# Fitting a nanobody to a GIY-YIG nuclease family protein

The target is a GIY-YIG nuclease family protein from Bacteroidota, or possibly one domain of it. The site is an exposed strand edge, flanked by helices and both ends of the chain.

Target sequence: MYFAYVIQCINFPDYFYKGHCENLEVRLKQHNSLKTKSNKHYAPFRIVYFEPFDTRDQAILKEKYWKTGAGRRYLQKILITVP

Starting nanobody: QVQLQESGGGLVQAGGSLRLSCAASGNSFSDFWMGWYRQAPGKERELVASILPGNLTNYADSVKGRFTISRDNAKNTVYLQMNSLKPEDTAVYYCAAGDLRRRKHYIIEEILPDYWGQGTQVTVSS

A model of the two together, with the target as the first chain:
Amino acid sequence: MYFAYVIQCINFPDYFYKGHCENLEVRLKQHNSLKTKSNKHYAPFRIVYFEPFDTRDQAILKEKYWKTGAGRRYLQKILITVP
Amino acid sequence: QVQLQESGGGLVQAGGSLRLSCAASGNSFSDFWMGWYRQAPGKERELVASILPGNLTNYADSVKGRFTISRDNAKNTVYLQMNSLKPEDTAVYYCAAGDLRRRKHYIIEEILPDYWGQGTQVTVSS
Repeated sequence: MYFAYVIQCINFPDYFYKGHCENLEVRLKQHNSLKTKSNKHYAPFRIVYFEPFDTRDQAILKEKYWKTGAGRRYLQKILITVP
Repeated sequence: QVQLQESGGGLVQAGGSLRLSCAASGNSFSDFWMGWYRQAPGKERELVASILPGNLTNYADSVKGRFTISRDNAKNTVYLQMNSLKPEDTAVYYCAAGDLRRRKHYIIEEILPDYWGQGTQVTVSS
């Protein structure tokens, strides 16, 4: 099982990061241990949203979609209900 | 098809501890999302803690640092260790479970379980 996920910066609630992984706990710990260069200044994070997939390629495609303008608008609609 | 059975509820003084257990019958739940919800009188049911495959945990802000969710996949059992209990923790606590393969997406704070237990009363006196 593979995941496409969205994490939210705890200290800056409007900042979100999108990724994919095989293990949500391991990946979240990597983000919170400052091992990712792209978002290390925004740790700590929490997972707010995920979609499970049978293949890694499906999870990667979903992550790529979320990084488009249409994908960002989709996530804004569903995450607006998160305080 | 799947049954969840809670145990370990009861009456405890403020500052005390309880450990809730939830035994699942049926297939292995190692690939399932598991969670604890609670419902106080006159309030809506709320997620207290959840645990995903790979042991990723999530907690309501009101219980962080006091409650710990864990699971034993060999026993198909999920636990909620509740420490430093407060009167506002008084509620019926429900075990819940969901097959992560049944839905296309999950919002962590809005996961709708597929299965529910009967509930166990926790009462915290001052």

Numbering is sequential along each chain, not an antibody scheme. Every structure and binding outcome here comes from computation rather than experiment.

At the start, the nanobody's CDR3 loop lies along the strand, with Tyr106 and Ile108 forming backbone hydrogen bonds to the target's Phe50 and Val48. Each candidate modifies the best design so far and is compared with it. Substitutions are always in the nanobody.

## The strand edge

Nanobody Leu52, in CDR2, rests on the target's Phe50. In CDR3, Ile107 contacts Tyr49, Ile108 contacts Val48 and Phe50, and Ile111 grazes Phe50. Is L52F + I107V + I108H + I111F predicted to strengthen or weaken the complex?

To weaken it, and no reliable pose emerges. Two larger rings and a polar histidine may disrupt the fit around Phe50, though no single substitution can be blamed.

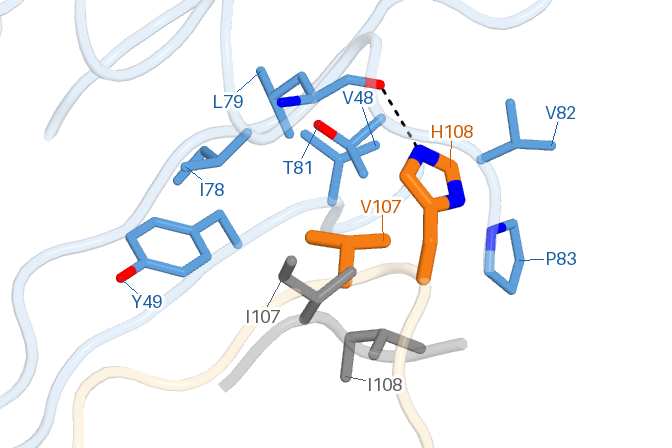
I107V and I108H near the target's Val48 and Tyr49, with old side chains gray, new ones orange and target residues blue. Each close-up shows one of several predicted models, with close polar atoms joined by dashes; only those that persist from model to model count as bonds in the text.

In CDR3, Leu100 contacts the target's Met1, Phe3 and Phe50, while Tyr106 lies against Phe50 and Pro52. True or false: L100V + Y106P changes predicted binding very little.

False; it deteriorates, and the pose is uncertain. Valine has less reach, and proline lacks the backbone NH used in strand pairing, so either could be responsible.

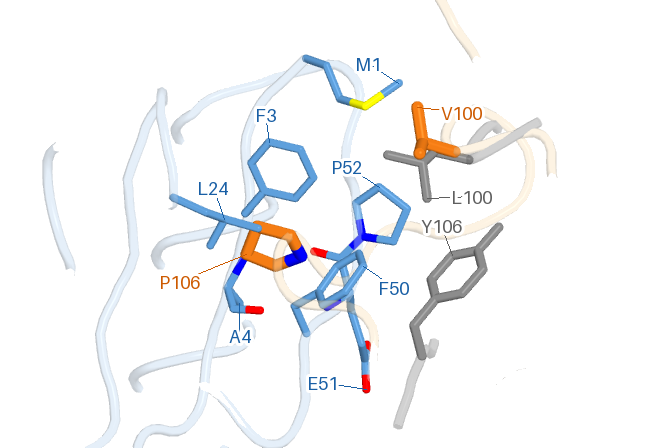
L100V and Y106P, laid onto the earlier pose, near the target's Met1, Phe3, Phe50 and Pro52.

Also in CDR3, Gly98 has no steady partner, His105 contacts the target's Tyr49 and Glu51, Ile107 contacts Tyr49, and Glu110 grazes Thr81. Would you expect G98L + H105S + I107L + E110L to destabilise the complex?

No, it is predicted to be much more stable, and this becomes the best design so far. Ser105 adds a hydrogen bond to Tyr49, and Leu107 reaches Ile78 as well as Tyr49. These gains plausibly outweigh the loss of Leu56's contact with the target's Ile47 and Leu100's with Phe3. Leu98 and Leu110 make no steady contact, but credit remains shared.

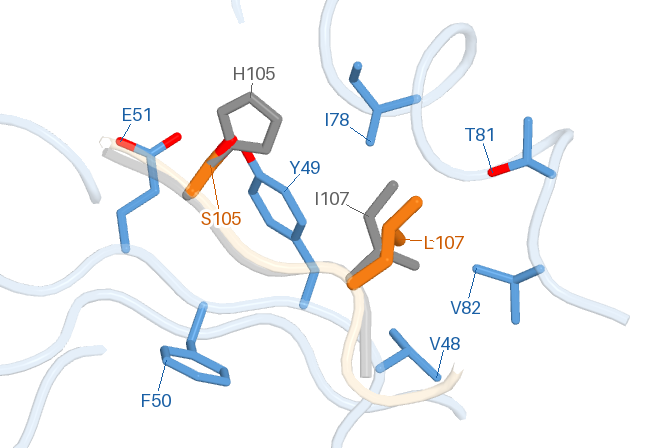
I107L and H105S beside the target's Tyr49, Glu51 and Ile78.

## CDR2 and the flanks of the strand

Nanobody Leu52 and Leu100 share the target's Phe50, with Leu100 also on Met1. Gly54 skims Asn23 and Glu25, and Ser105 bonds to Tyr49. With L52G + G54P + L100S + S105R, would the modelled binder hold on more firmly?

No, far less firmly, and without a dependable pose. Stripping two leucines from Phe50 is a plausible cause, as is losing the serine's hydrogen bond or stiffening CDR2.

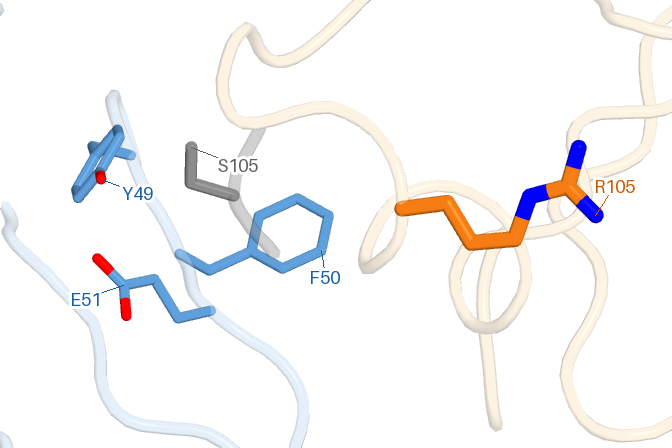
S105R, laid onto the earlier pose, near the target's Tyr49, Phe50 and Glu51.

Asn55 in CDR2 only brushes the target's Glu25. Does N55G make the nanobody a weaker predicted binder?

Yes, weaker. Gly55 brushes the same residue, so contacts do not explain the loss. A second consecutive glycine may loosen the loop.

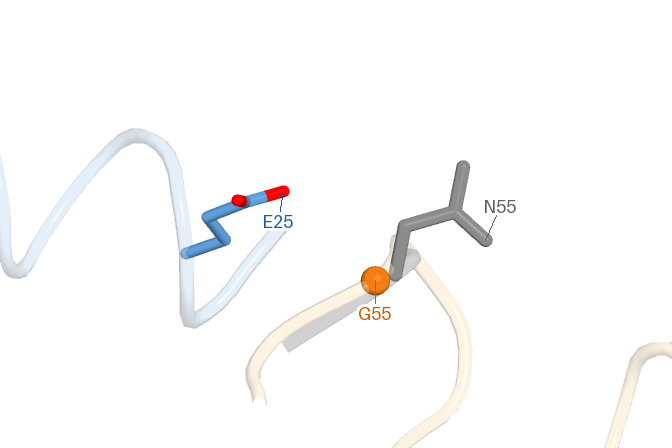
N55G beside the target's Glu25.

In CDR3, Asp99 has no steady partner, while Glu109 forms a salt bridge with the target's Arg46. Does D99N + E109D strengthen or weaken the modelled complex?

It strengthens it, and both substitutions are kept. Asp109 retains the bridge, Asn99 stays unengaged, and nanobody Arg101 gains a salt bridge to the target's Asp54. Removing a nearby negative charge may free Arg101, or the shorter acid may suit Arg46 better.

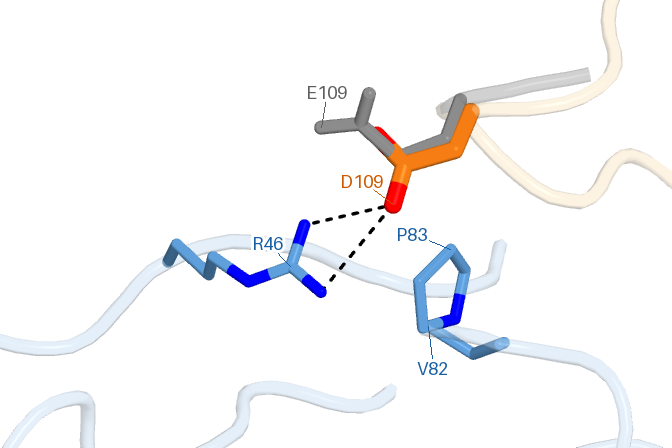
E109D near the target's Arg46, Val82 and Pro83.

Arg103 in CDR3 makes only glancing contact with the target's Pro52. True or false: R103W changes predicted binding very little.

True, and it is not kept. Tryptophan stays just as peripheral, so its large ring probably finds nothing to bury itself against.

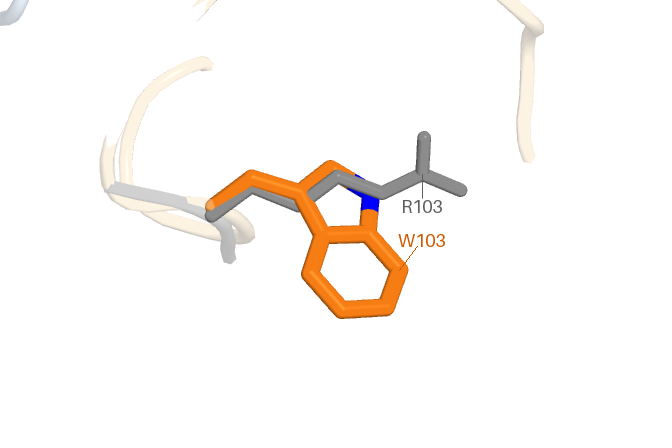
R103W, with no target residue close enough to be drawn.

Nanobody Leu52 sits on the target's Phe50, and Lys104 in CDR3 skims Glu51 and Pro52. Would you expect L52R + K104N to destabilise the complex?

Yes, the prediction is much worse, with no trustworthy pose. A charged arginine replacing a hydrophobic contact is the likelier culprit, though it is not tested alone.

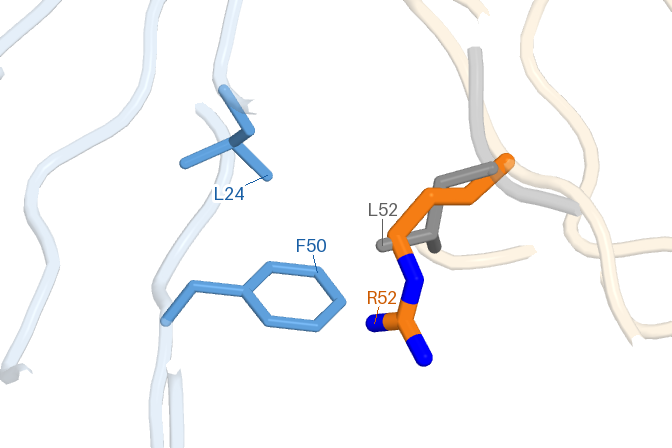
L52R, laid onto the earlier pose, near the target's Leu24 and Phe50.

Nanobody Lys104 again starts at the fringe of the target's Glu51 and Pro52. With K104H alone, would the modelled grip be firmer?

No, about as firm as before, so lysine stays. Histidine skims the same residues, suggesting that the positive charge matters little and adding to the suspicion of L52R.

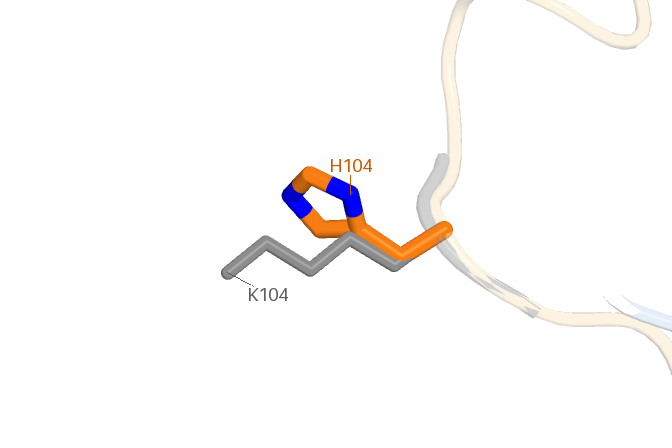
K104H, with no target residue near enough to be drawn.

Nanobody Leu52 contacts the target's Phe50, and Gly54 now makes a backbone hydrogen bond to Asn23. Arg101 contacts Met1 and bridges to Asp54, while Asp109 pairs with Arg46. Does L52I + G54F + R101Y + D109E weaken predicted binding?

Yes, greatly, and the pose is unreliable. Tyrosine cannot keep Arg101's salt bridge, and phenylalanine may crowd the CDR2 turn, but the four effects cannot be separated.

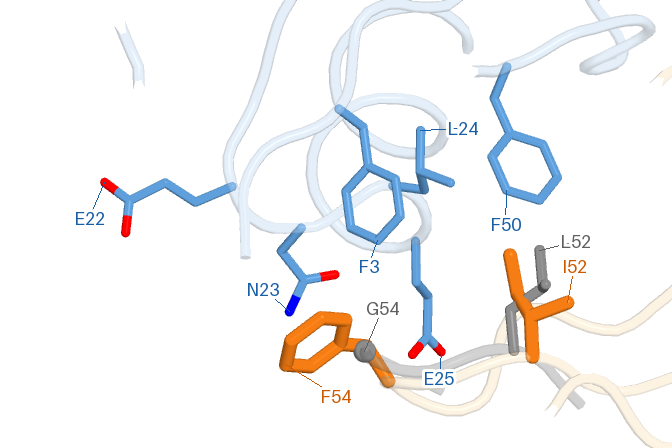
G54F and L52I near the target's Asn23, Leu24, Glu25 and Phe50.

## The two ends of the site

Leu110 in CDR3 just grazes the target's Thr81. Is L110H predicted to strengthen or weaken the complex?

To strengthen it, making this the best design so far. His110 also just grazes Thr81, so no new contact explains the gain. A more polar side chain may suit this rim position.

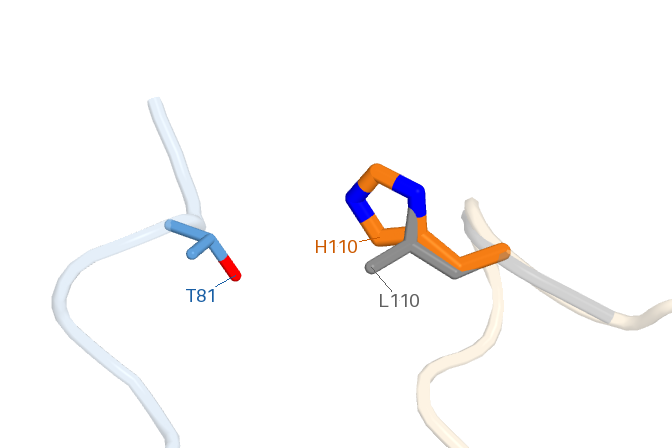
L110H beside the target's Thr81.

Nanobody Leu52 contacts the target's Phe50, Gly54 skims Asn23 and Glu25, Arg103 grazes Pro52, and Ser105 bonds to Tyr49. True or false: L52M + G54L + R103S + S105R changes predicted binding very little.

False; it deteriorates sharply. Yet Met52 adds the target's Phe3, Leu54 settles against Asn23, and Leu56 gains Leu24, while Ser103 stays peripheral. Arg105 still touches Tyr49 but hydrogen-bonds to Tyr74 instead. Losing the Tyr49 bond or straining CDR2 may cost more than the added contacts return.

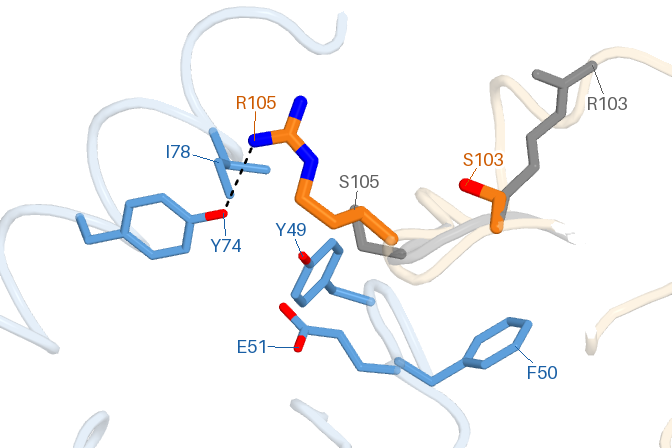
S105R and R103S, with the target's Tyr49, Glu51 and Tyr74.

Nanobody Asp109 pairs with the target's Arg46. Would you expect D109I to destabilise the complex?

Yes, it is predicted to be less stable. Ile109 contacts Val82, Ile108 gains Phe50 and His110 gains Thr81, while Leu107 loses Ile78. The new packing apparently cannot repay that loss and the missing salt bridge.

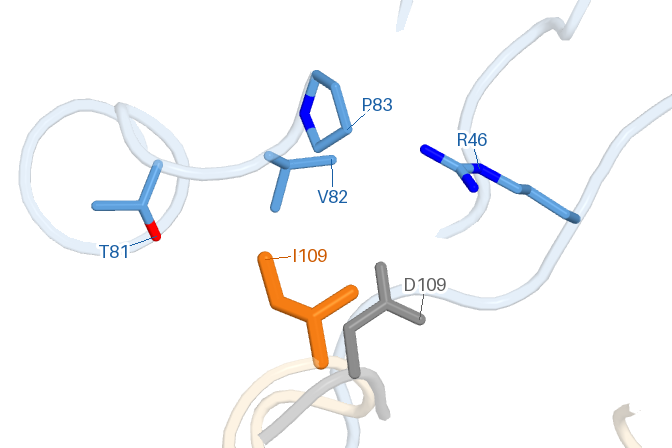
D109I near the target's Arg46, Thr81 and Val82.

Nanobody Leu100 lies against the target's Met1 and Phe50. With L100F, would the modelled binder hold on more firmly?

No, far less firmly, and no convincing pose remains. This lone substitution suggests that hydrophobicity is not enough: the space seems to suit leucine's shape, and a rigid ring may not fit.

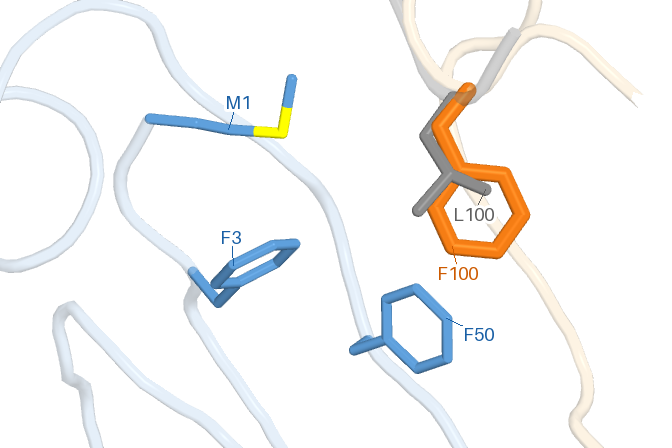
L100F near the target's Met1, Phe3 and Phe50.

Nanobody Arg103 grazes the target's Pro52, and Asp109 bridges to Arg46. Does R103H + D109E make this a weaker predicted binder?

Yes, much weaker. His103 still grazes Pro52 and Glu109 keeps the bridge, so contacts offer no explanation. Since position 103 tolerates tryptophan, the longer acid is the more likely cause, though this is unproven.

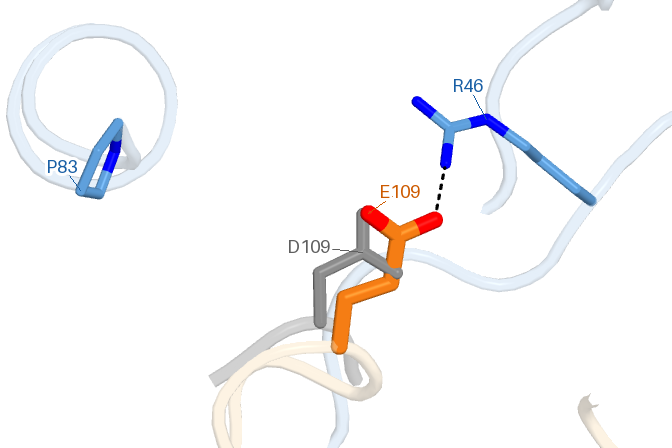
D109E near the target's Arg46 and Pro83.

Asp31 in CDR1 contacts the target's Met1, and Gly54 in CDR2 skims Asn23 and Glu25. Does D31E + G54A strengthen or weaken the modelled complex?

It weakens it, although Glu31 keeps Met1 and Ala54 rests on Asn23. Every replacement of Gly54 so far appears in a poorer candidate, always with other substitutions, so the turn may need glycine's backbone freedom.

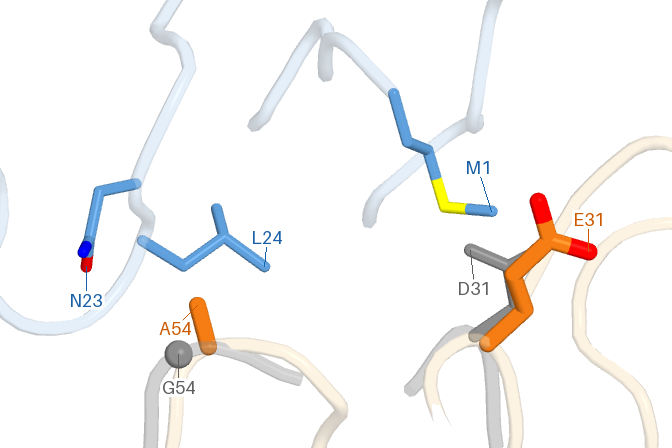
G54A and D31E near the target's Met1, Asn23 and Leu24.

Nanobody Asp109 still bridges to the target's Arg46. True or false: D109A changes predicted binding very little.

False; it deteriorates. Ala109 has no steady partner, and Ile108's added contact with Phe50 does not compensate. With both alanine and isoleucine falling short, the charge pair is probably what matters.

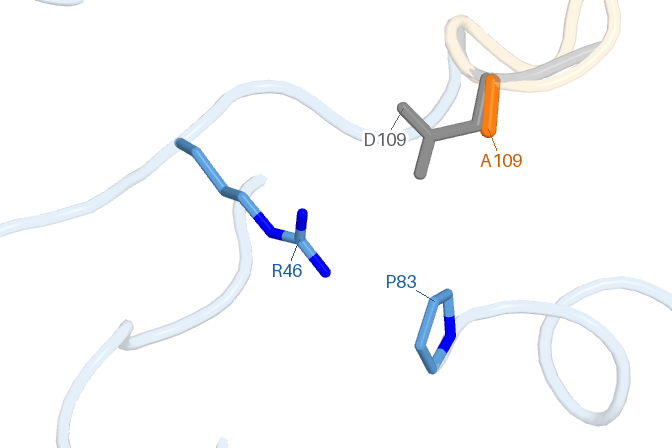
D109A near the target's Arg46 and Pro83.

## The whole interface

The best design overall carries G98L + D99N + H105S + I107L + E109D + E110H relative to the start. Its predicted binding is far better, and its interface is modelled with confidence.

Final nanobody: QVQLQESGGGLVQAGGSLRLSCAASGNSFSDFWMGWYRQAPGKERELVASILPGNLTNYADSVKGRFTISRDNAKNTVYLQMNSLKPEDTAVYYCAALNLRRRKSYLIDHILPDYWGQGTQVTVSS

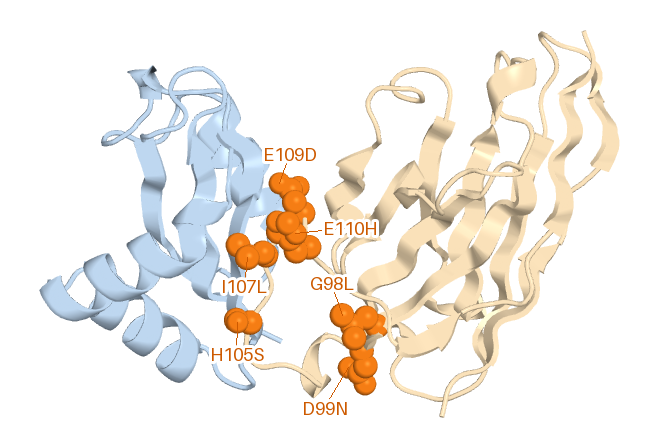
The final complex, with the target pale blue, the nanobody pale orange and side chains that differ from the start as orange spheres.

The predictions favor a CDR3 whose Tyr106 and Ile108 pair backbone to backbone with the target's Phe50 and Val48. They favor nanobody leucines at 52 and 100 against Phe50, and at 107 across Tyr49 and Ile78. The favored polar contacts join nanobody Ser105 to Tyr49, Arg101 to the target's Asp54, and an acid at 109, probably best as aspartate, to Arg46. At the rim, histidine beats leucine at 110, while 103 and 104 each tolerate a very different side chain.

The clearest things to avoid are phenylalanine at 100, an uncharged residue at 109 and glycine at 55. With less certainty, because these changes only come in combinations, the predictions also discourage replacing Leu52 or Gly54, and placing arginine at 105 or proline at 106.